# Mutating a minibinder against a UpxY antiterminator

The target is a UpxY family transcription antiterminator from Cryptobacteroides.

Target sequence: MDTINKGETRNQWYAMRATYRRELIAKTLLDQSGIENYIPMYRRMKVHGGRKKQVMAPAVHNLIFVHSTRETIREFKKTVPFLQYMMDKSKGPEVSPIIVPDKDMESFMKVVQVCQEDLEYMPVGDRSFPAGARVRINGGQLDGVEGVLVRTGKSKDKKLVVTLSGVLSVAATISPSSVEILNAGHETKVCE

Starting binder sequence: NEKEREMREFREEFARRLERLFEKLDKSSDNDEDYDKILEKMLKEIIKMWKEFKRRMRRARGQ

Predicted complex (target, then binder):
Amino acid sequence: MDTINKGETRNQWYAMRATYRRELIAKTLLDQSGIENYIPMYRRMKVHGGRKKQVMAPAVHNLIFVHSTRETIREFKKTVPFLQYMMDKSKGPEVSPIIVPDKDMESFMKVVQVCQEDLEYMPVGDRSFPAGARVRINGGQLDGVEGVLVRTGKSKDKKLVVTLSGVLSVAATISPSSVEILNAGHETKVCE
Amino acid sequence: NEKEREMREFREEFARRLERLFEKLDKSSDNDEDYDKILEKMLKEIIKMWKEFKRRMRRARGQ
């Protein structure tokens, strides 16, 4: 059918905003267009007529991640102009779209999927977690997830923090059986 | 050219219809239950509008 384009751009995860809380509308349109996307969600209790019902709601207003090429997104935005790139301003005067490395995105989504009951989301501009060991989880439902393992106050619980630079972090309380230390320059080790 | 003008007109019409739906959603802000119900109905309507738009865009491009 089509000639395979040797210059085809690889899909990347772009952090994007849908203004005025339109991220669910953006998701609906992206889904209808076959464009992979992700909105971090949390469970919220909704009361209707005295009954309680759990529903899923966006954890961060306006936020949606889109896994596609810049060309595909450019065409989509012509019809959906309220969907905009989040921009990375950390490299001086140059401003470019925030691209989330696939491994970070995979870790983030896996933590959210597995740990739904004990999640904390921290958008950029919120307080940061203390330093801790950068690890990879070995085994279990979080096998292969990478993040920073941090002790929390006086609790024996540990938090695994996965950061999507320039966008947000997620923290989950975990009890890992085995971890691999990734950052040789840190001093804190995971204890069981 | 004619096809570019048709595509631009479709995008503008789609944007106008979306904005009217957004206004309805924004005005229904007093009750979370009402907001959720209106959003659900809007999403169904948005899907219908999008399918119409894609059909017309294919026709304009396919000549």
């Amino acid at each position: 059918m089509d000639t395979i384009n040797k210059g085809e751009t690889r899909n990347q995860w772009y952090a994007m905003r849908a203004t005025y809380r339109r991220e669910l509308i953006a998701k609906t349109l992206l889904d209808q267009s076959g464009i992979e996307n992700y909105i971090p969600m949390y469970r919220r209790m909704k009361v209707h007529g005295g009954r309680k019902k759990q529903v899923m709601a966006p954890a961060v207003h306006n936020l949606i991640f889109v896994h596609s090429t810049r060309e595909t997104i450019r065409e989509f935005k012509k019809t959906v102009p309220f969907l905009q790139y989040m921009m990375d301003k950390s490299k001086g005067p140059e401003v470019s779209p925030i691209i989330v490395p696939d491994k970070d995105m995979e870790s983030f989504m896996k933590v959210v999927q597995v740990c739904q009951e004990d999640l904390e989301y921290m958008p950029v501009g919120d307080r940061s977690f203390p330093a801790g060991a950068r690890v990879r989880i070995n085994g279990g439902q979080l096998d292969g997830v990478e993040g920073v393992l941090v002790r929390t106050g006086k609790s024996k619980d540990k938090k695994l923090v996965v950061t999507l630079s320039g966008v947000l972090s997620v923290a989950a309380t975990i009890s890992p059986s085995s971890v691999e230390i990734l950052n040789a320059g840190h001093e804190t080790k995971v204890c069981e | 050219n004619e096809k570019e003008r048709e595509m631009r007109e479709f995008r503008e019409e789609f944007a106008r219809r979306l904005e009217r739906l957004f206004e309805k959603l924004d005005k229904s802000s007093d009750n979370d239950e009402d907001y959720d119900k209106i959003l659900e109905k809007m999403l169904k309507e948005i899907i219908k509008m999008w399918k119409e738009f894609k059909r017309r865009m294919r026709r304009a491009r396919g000549q």

Every structure and binding outcome here is a prediction from a computer model of the interface, and none is measured.

## Helix 1 and the loop between the helices

What does F14R do in the binder's first helix?

This candidate is predicted to bind far worse than the starting design. Binder Phe14 rests against target Leu29 and Thr79, and with arginine in its place the model finds no reliable arrangement of the two proteins. A flexible, charged side chain is probably a poor substitute for a ring on this largely nonpolar surface.

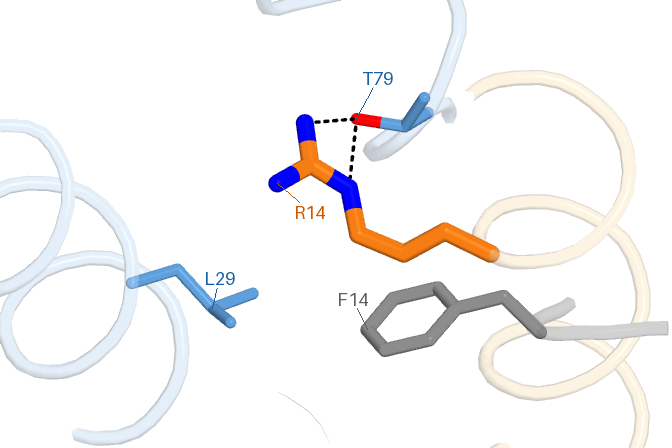
Close-up of F14R, with the old side chain in gray, the new one in orange and target Leu29 and Thr79 in blue. Only one of the repeated predictions is pictured each time, with dashes for its possible hydrogen bonds; the text follows the consensus of the predictions, so the two can differ.

How does R11S, one turn earlier in that helix, fare?

It is disfavored by the calculation, so the starting design remains the running best. Binder Arg11 forms a salt bridge with target Glu75, hydrogen bonds to Thr79 and lies against Lys78 despite their like charges. The serine candidate cannot be placed on the target with confidence, plausibly because serine has neither the reach nor the charge for these contacts.

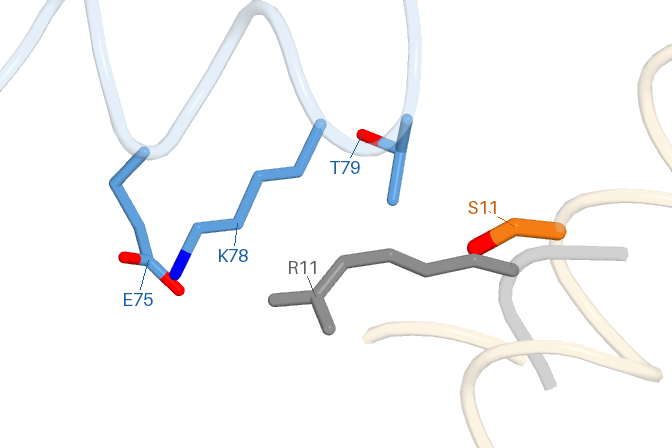
R11S, shown with target Glu75, Lys78 and Thr79.

What happens when N31D adds a negative charge to the binder's loop?

The candidate is predicted to bind better, and N31D is carried forward in the new running best. Binder Asn31 has no lasting contact with the target, whereas Asp31 forms a salt bridge with target Arg44. Next to it, binder Asp30 gains a backbone hydrogen bond to target Lys46. Asparagine and aspartate are nearly the same size, which suggests that charge is what suits this basic patch.

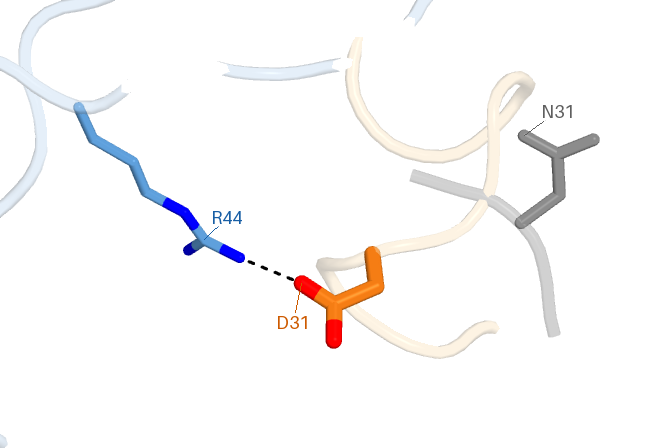
N31D beside target Arg44, with the old binder laid onto the new pose.

And D32P, at the next position in the loop?

The calculation strongly disfavors it relative to the running best. Binder Asp32 only grazes target Lys46, and Pro32 holds no consistent contact. Elsewhere, binder Leu39 comes to rest on target Ile25, but binder Asp30 loses its backbone hydrogen bond to target Lys46, and binder Arg11 loses its hydrogen bond and packing with target Thr79. Proline restricts the backbone and here also removes a negative charge, so it may reshape the loop and shift the whole binder.

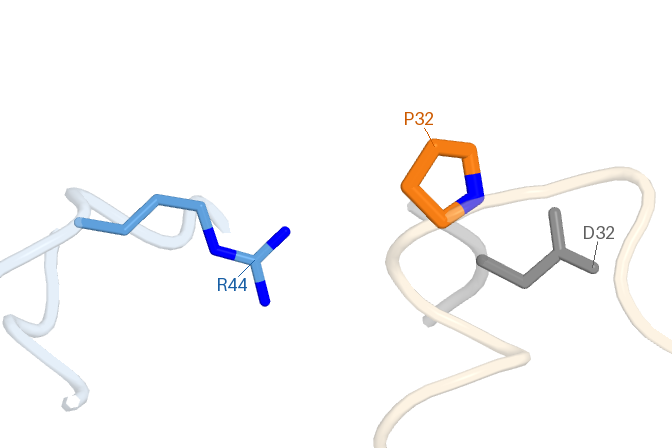
D32P, shown with target Arg44.

## Along the two helices

What comes of F14H, which puts a different ring in helix 1?

This candidate is predicted to bind far worse than the running best. Where binder Phe14 sits on target Leu29 and Thr79, histidine yields no trustworthy model of the complex. Its ring is smaller and more polar, so aromatic character alone appears insufficient here.

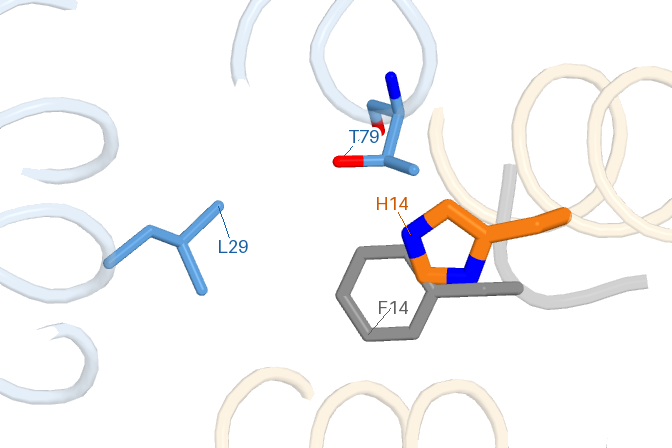
F14H, with target Leu29 and Thr79.

How does the binder respond to F22R, farther along helix 1?

It is predicted to bind worse. Binder Phe22 nestles among target Arg22, Ile25 and Phe82, while the new arginine only brushes target Tyr20 and Arg22. The salt bridge from binder Asp26 to target Arg22 also disappears. The likely costs are the loss of nonpolar packing and a positive charge placed beside a target arginine.

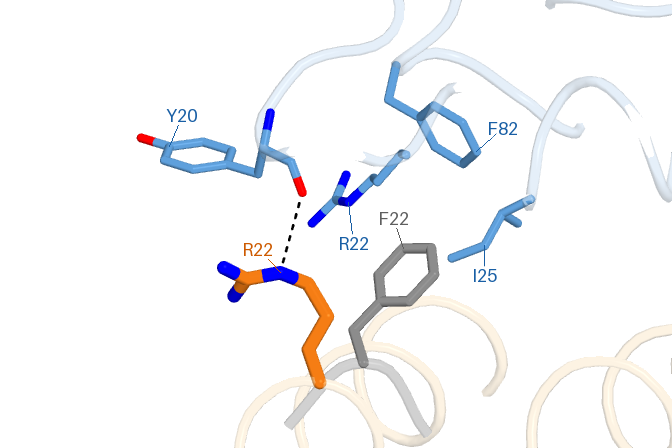
F22R among target Tyr20, Arg22, Ile25 and Phe82.

What is the effect of K37H in helix 2?

The candidate is predicted to bind about as well as the running best, and the mutation is not kept. Neither lysine nor histidine at binder position 37 stays in touch with the target, which fits the neutral result.

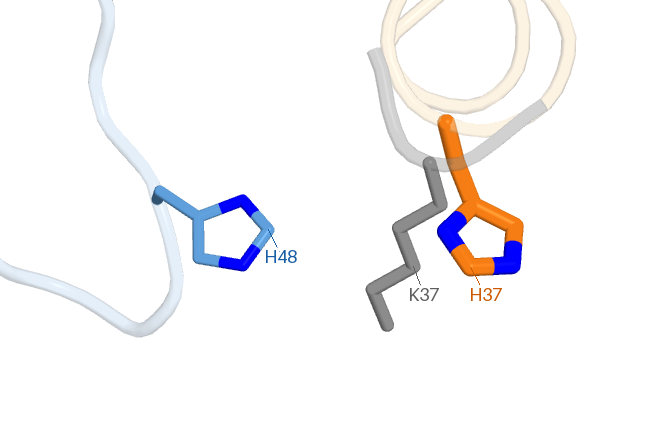
K37H, shown with target His48.

What about L25M, an exchange of nonpolar side chains in helix 1?

It is strongly disfavored by the calculation. Binder Leu25 makes only glancing contact with target Arg22, and Met25 makes none that persists. Yet binder Arg11 loses its hydrogen bond to target Thr79, binder Asp30 its backbone hydrogen bond to target Lys46, and binder Asp31 its salt bridge with target Arg44. The local contact does not explain so large an effect, though leucine may help hold the helices and loop in position.

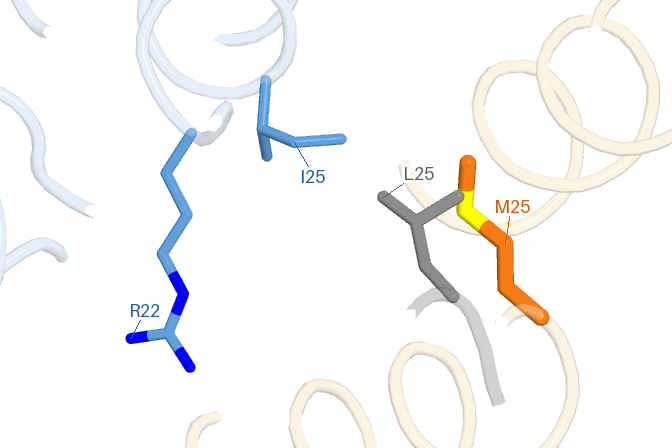
L25M, with target Arg22 and Ile25.

## The acidic loop and binder position 14

What follows from D30S in the loop?

The candidate is predicted to bind worse. In the running best, binder Asp30 forms salt bridges with target Arg21 and Arg44, along with its backbone hydrogen bond to Lys46. Serine keeps none of these, and the bridge from binder Asp31 to target Arg44 goes too. The neighboring aspartates seem to work together in holding the loop against the target's positive charges.

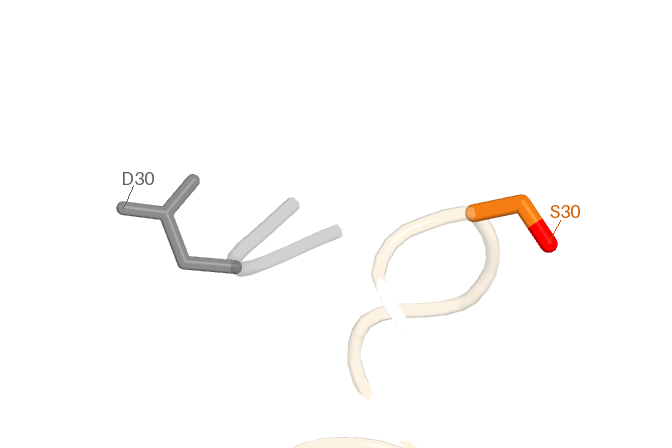
D30S, with the old binder laid onto the new pose and no target residue near enough to be drawn.

Where does F14N in helix 1 leave the binder?

It is predicted to bind far worse than the running best. The phenyl ring that covers target Leu29 and Thr79 gives way to a short polar amide, and the model cannot settle on a dependable complex. Taken with arginine and histidine, this points to a need for nonpolar bulk at binder position 14.

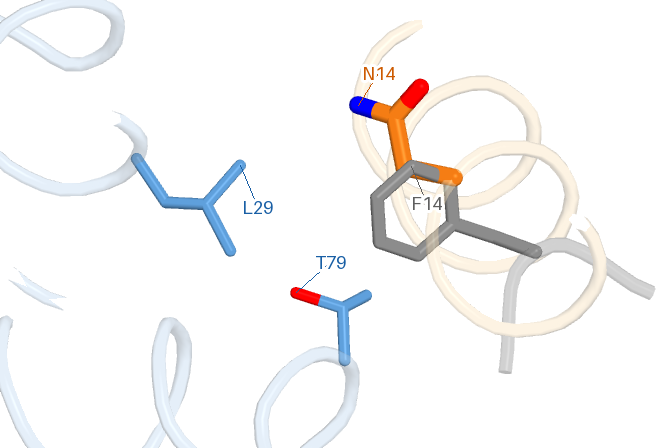
F14N, shown with target Leu29 and Thr79.

How does E33Y, which brings an aromatic ring into the loop, compare?

The calculation disfavors it. Binder Tyr33 lies against target His48, as Glu33 does, but the surrounding contacts rearrange. Binder Asp32 replaces Asp31 as the partner of target Arg44, and binder Tyr35 meets target Arg21. Meanwhile, binder Asp30 loses its backbone hydrogen bond to target Lys46, and binder Trp50 its hydrogen bond to target Ser33. The new contacts apparently do not make up for those displaced.

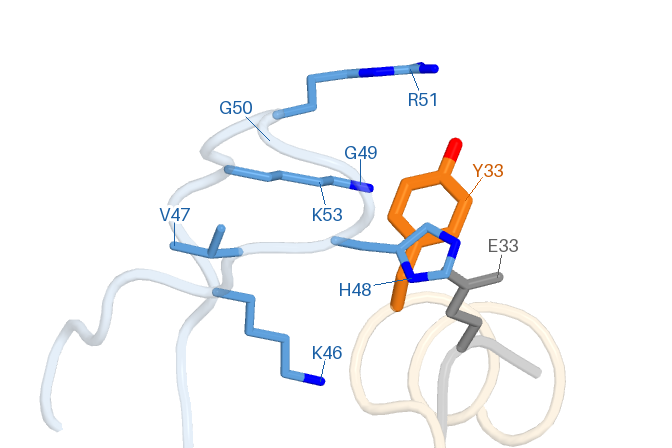
E33Y, with the target stretch from Lys46 to Arg51, and Lys53.

What if E33G removes that side chain altogether?

This candidate is predicted to bind worse than the running best. Binder Gly33 gives up the contact with target His48, and the loop loses the Asp30 backbone hydrogen bond to target Lys46 and the Asp31 bridge to target Arg44. Binder Phe53 also comes away from target Thr79. Both tyrosine and glycine remove a negative charge and disturb the same loop contacts, so glutamate may help align the loop.

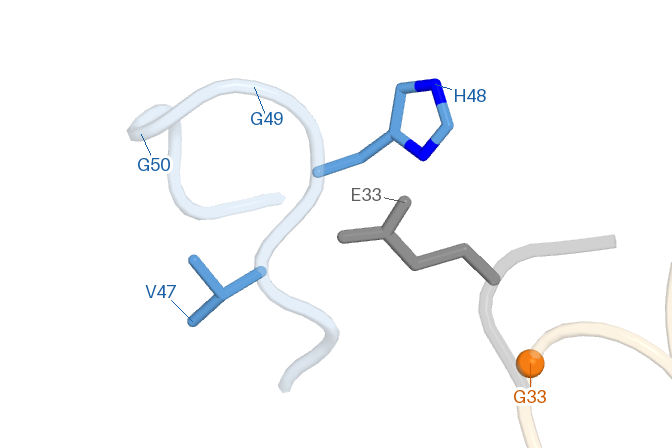
E33G, with target Val47, His48, Gly49 and Gly50.

## Helix 2, the loop and the middle of helix 1

What does the charge reversal K37E do in helix 2?

It is favored by the calculation and joins N31D in the running best. Binder Glu37, like Lys37, has no regular partner on the target, and binder Arg11 even loses its hydrogen bond and packing with target Thr79. The contacts therefore do not explain the gain. Longer-range attraction to the target's basic residues is one possibility, although merely replacing the lysine with a mostly neutral histidine makes no clear difference.

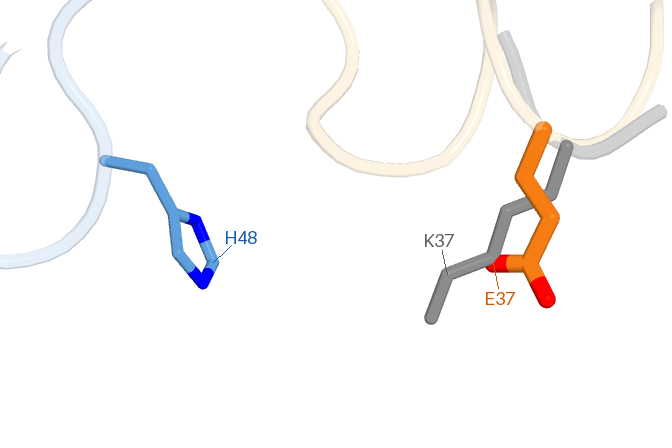
K37E, shown with target His48.

How does the loop mutation E33G fare with Glu37 in place?

It is predicted to bind far worse than this new running best. Binder Gly33 now makes a backbone hydrogen bond to target His48 in place of the glutamate's packing. However, binder Asp30 loses its salt bridges with target Arg21 and Arg44 and its backbone hydrogen bond to Lys46. In both backgrounds glycine costs contacts elsewhere in the loop, perhaps because it lets the backbone move too freely.

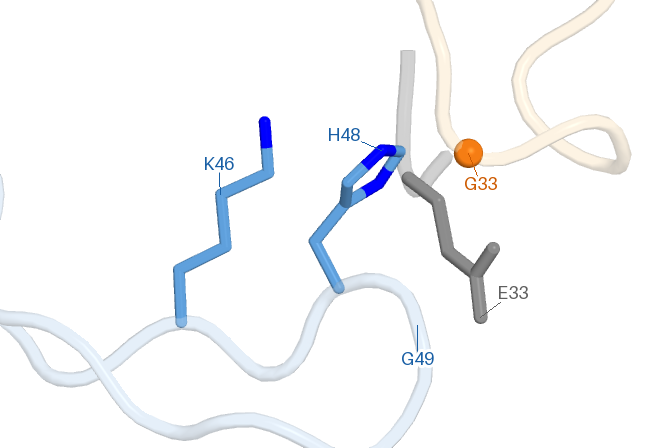
E33G, with target Lys46, His48 and Gly49.

What happens when A15K lengthens a side chain in helix 1?

The candidate is predicted to bind better and becomes the running best. Binder Ala15 has no sustained contact with the target, while Lys15 lies against target Thr79 and Pro81. Binder Leu18 also gains contact with target Phe82. No salt bridge appears for the lysine, so the benefit may come from its long hydrocarbon stem extending the packed surface.

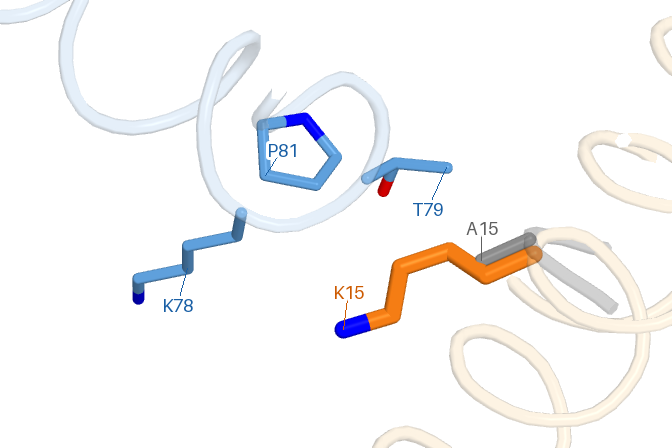
A15K, with target Lys78, Thr79 and Pro81.

## The whole interface

The best design overall carries A15K/N31D/K37E and is predicted to bind far better than the starting design, with a confidently modeled interface.

Final binder sequence: NEKEREMREFREEFKRRLERLFEKLDKSSDDDEDYDEILEKMLKEIIKMWKEFKRRMRRARGQ

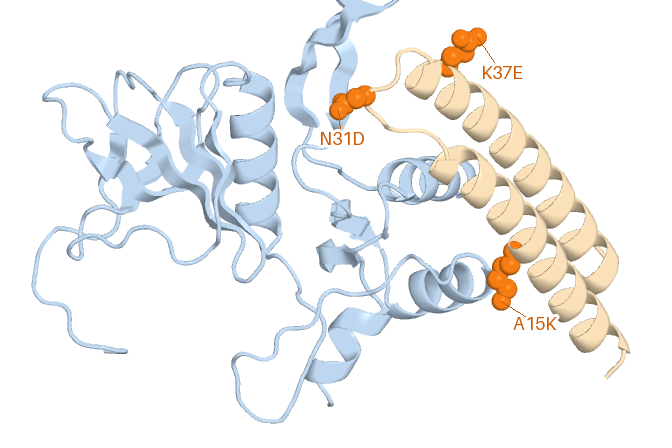
The final complex, with the target in pale blue, the binder in pale orange and the side chains that differ from the start as orange spheres.

What does this target want from a binder?

The predictions favor a nonpolar helical face, with binder Phe14 on target Leu29 and Thr79, and binder Phe22 on target Arg22, Ile25 and Phe82. Binder Leu43, Ile46, Ile47, Trp50 and Phe53 complete that face in the model, although no candidate tests them. Around it, the calculation prefers long side chains at binder positions 11 and 15: arginine to pair with target Glu75, and lysine to reach target Thr79 and Pro81.

The predictions also favor acidic residues in and near the loop. Binder Asp30, Asp31 and Asp36 pair with target Arg21, Arg44 and Lys46 respectively, binder Asp26 pairs with target Arg22, and binder Glu33 rests on target His48. Glutamate is preferred at binder position 37 even without a direct contact.

The changes to avoid in the binder, by these predictions, are polar or charged replacements for Phe14 and Phe22, serine in place of Arg11 or Asp30, and mutations that unsettle the loop's contacts, namely methionine at 25, proline at 32, and glycine or tyrosine at 33.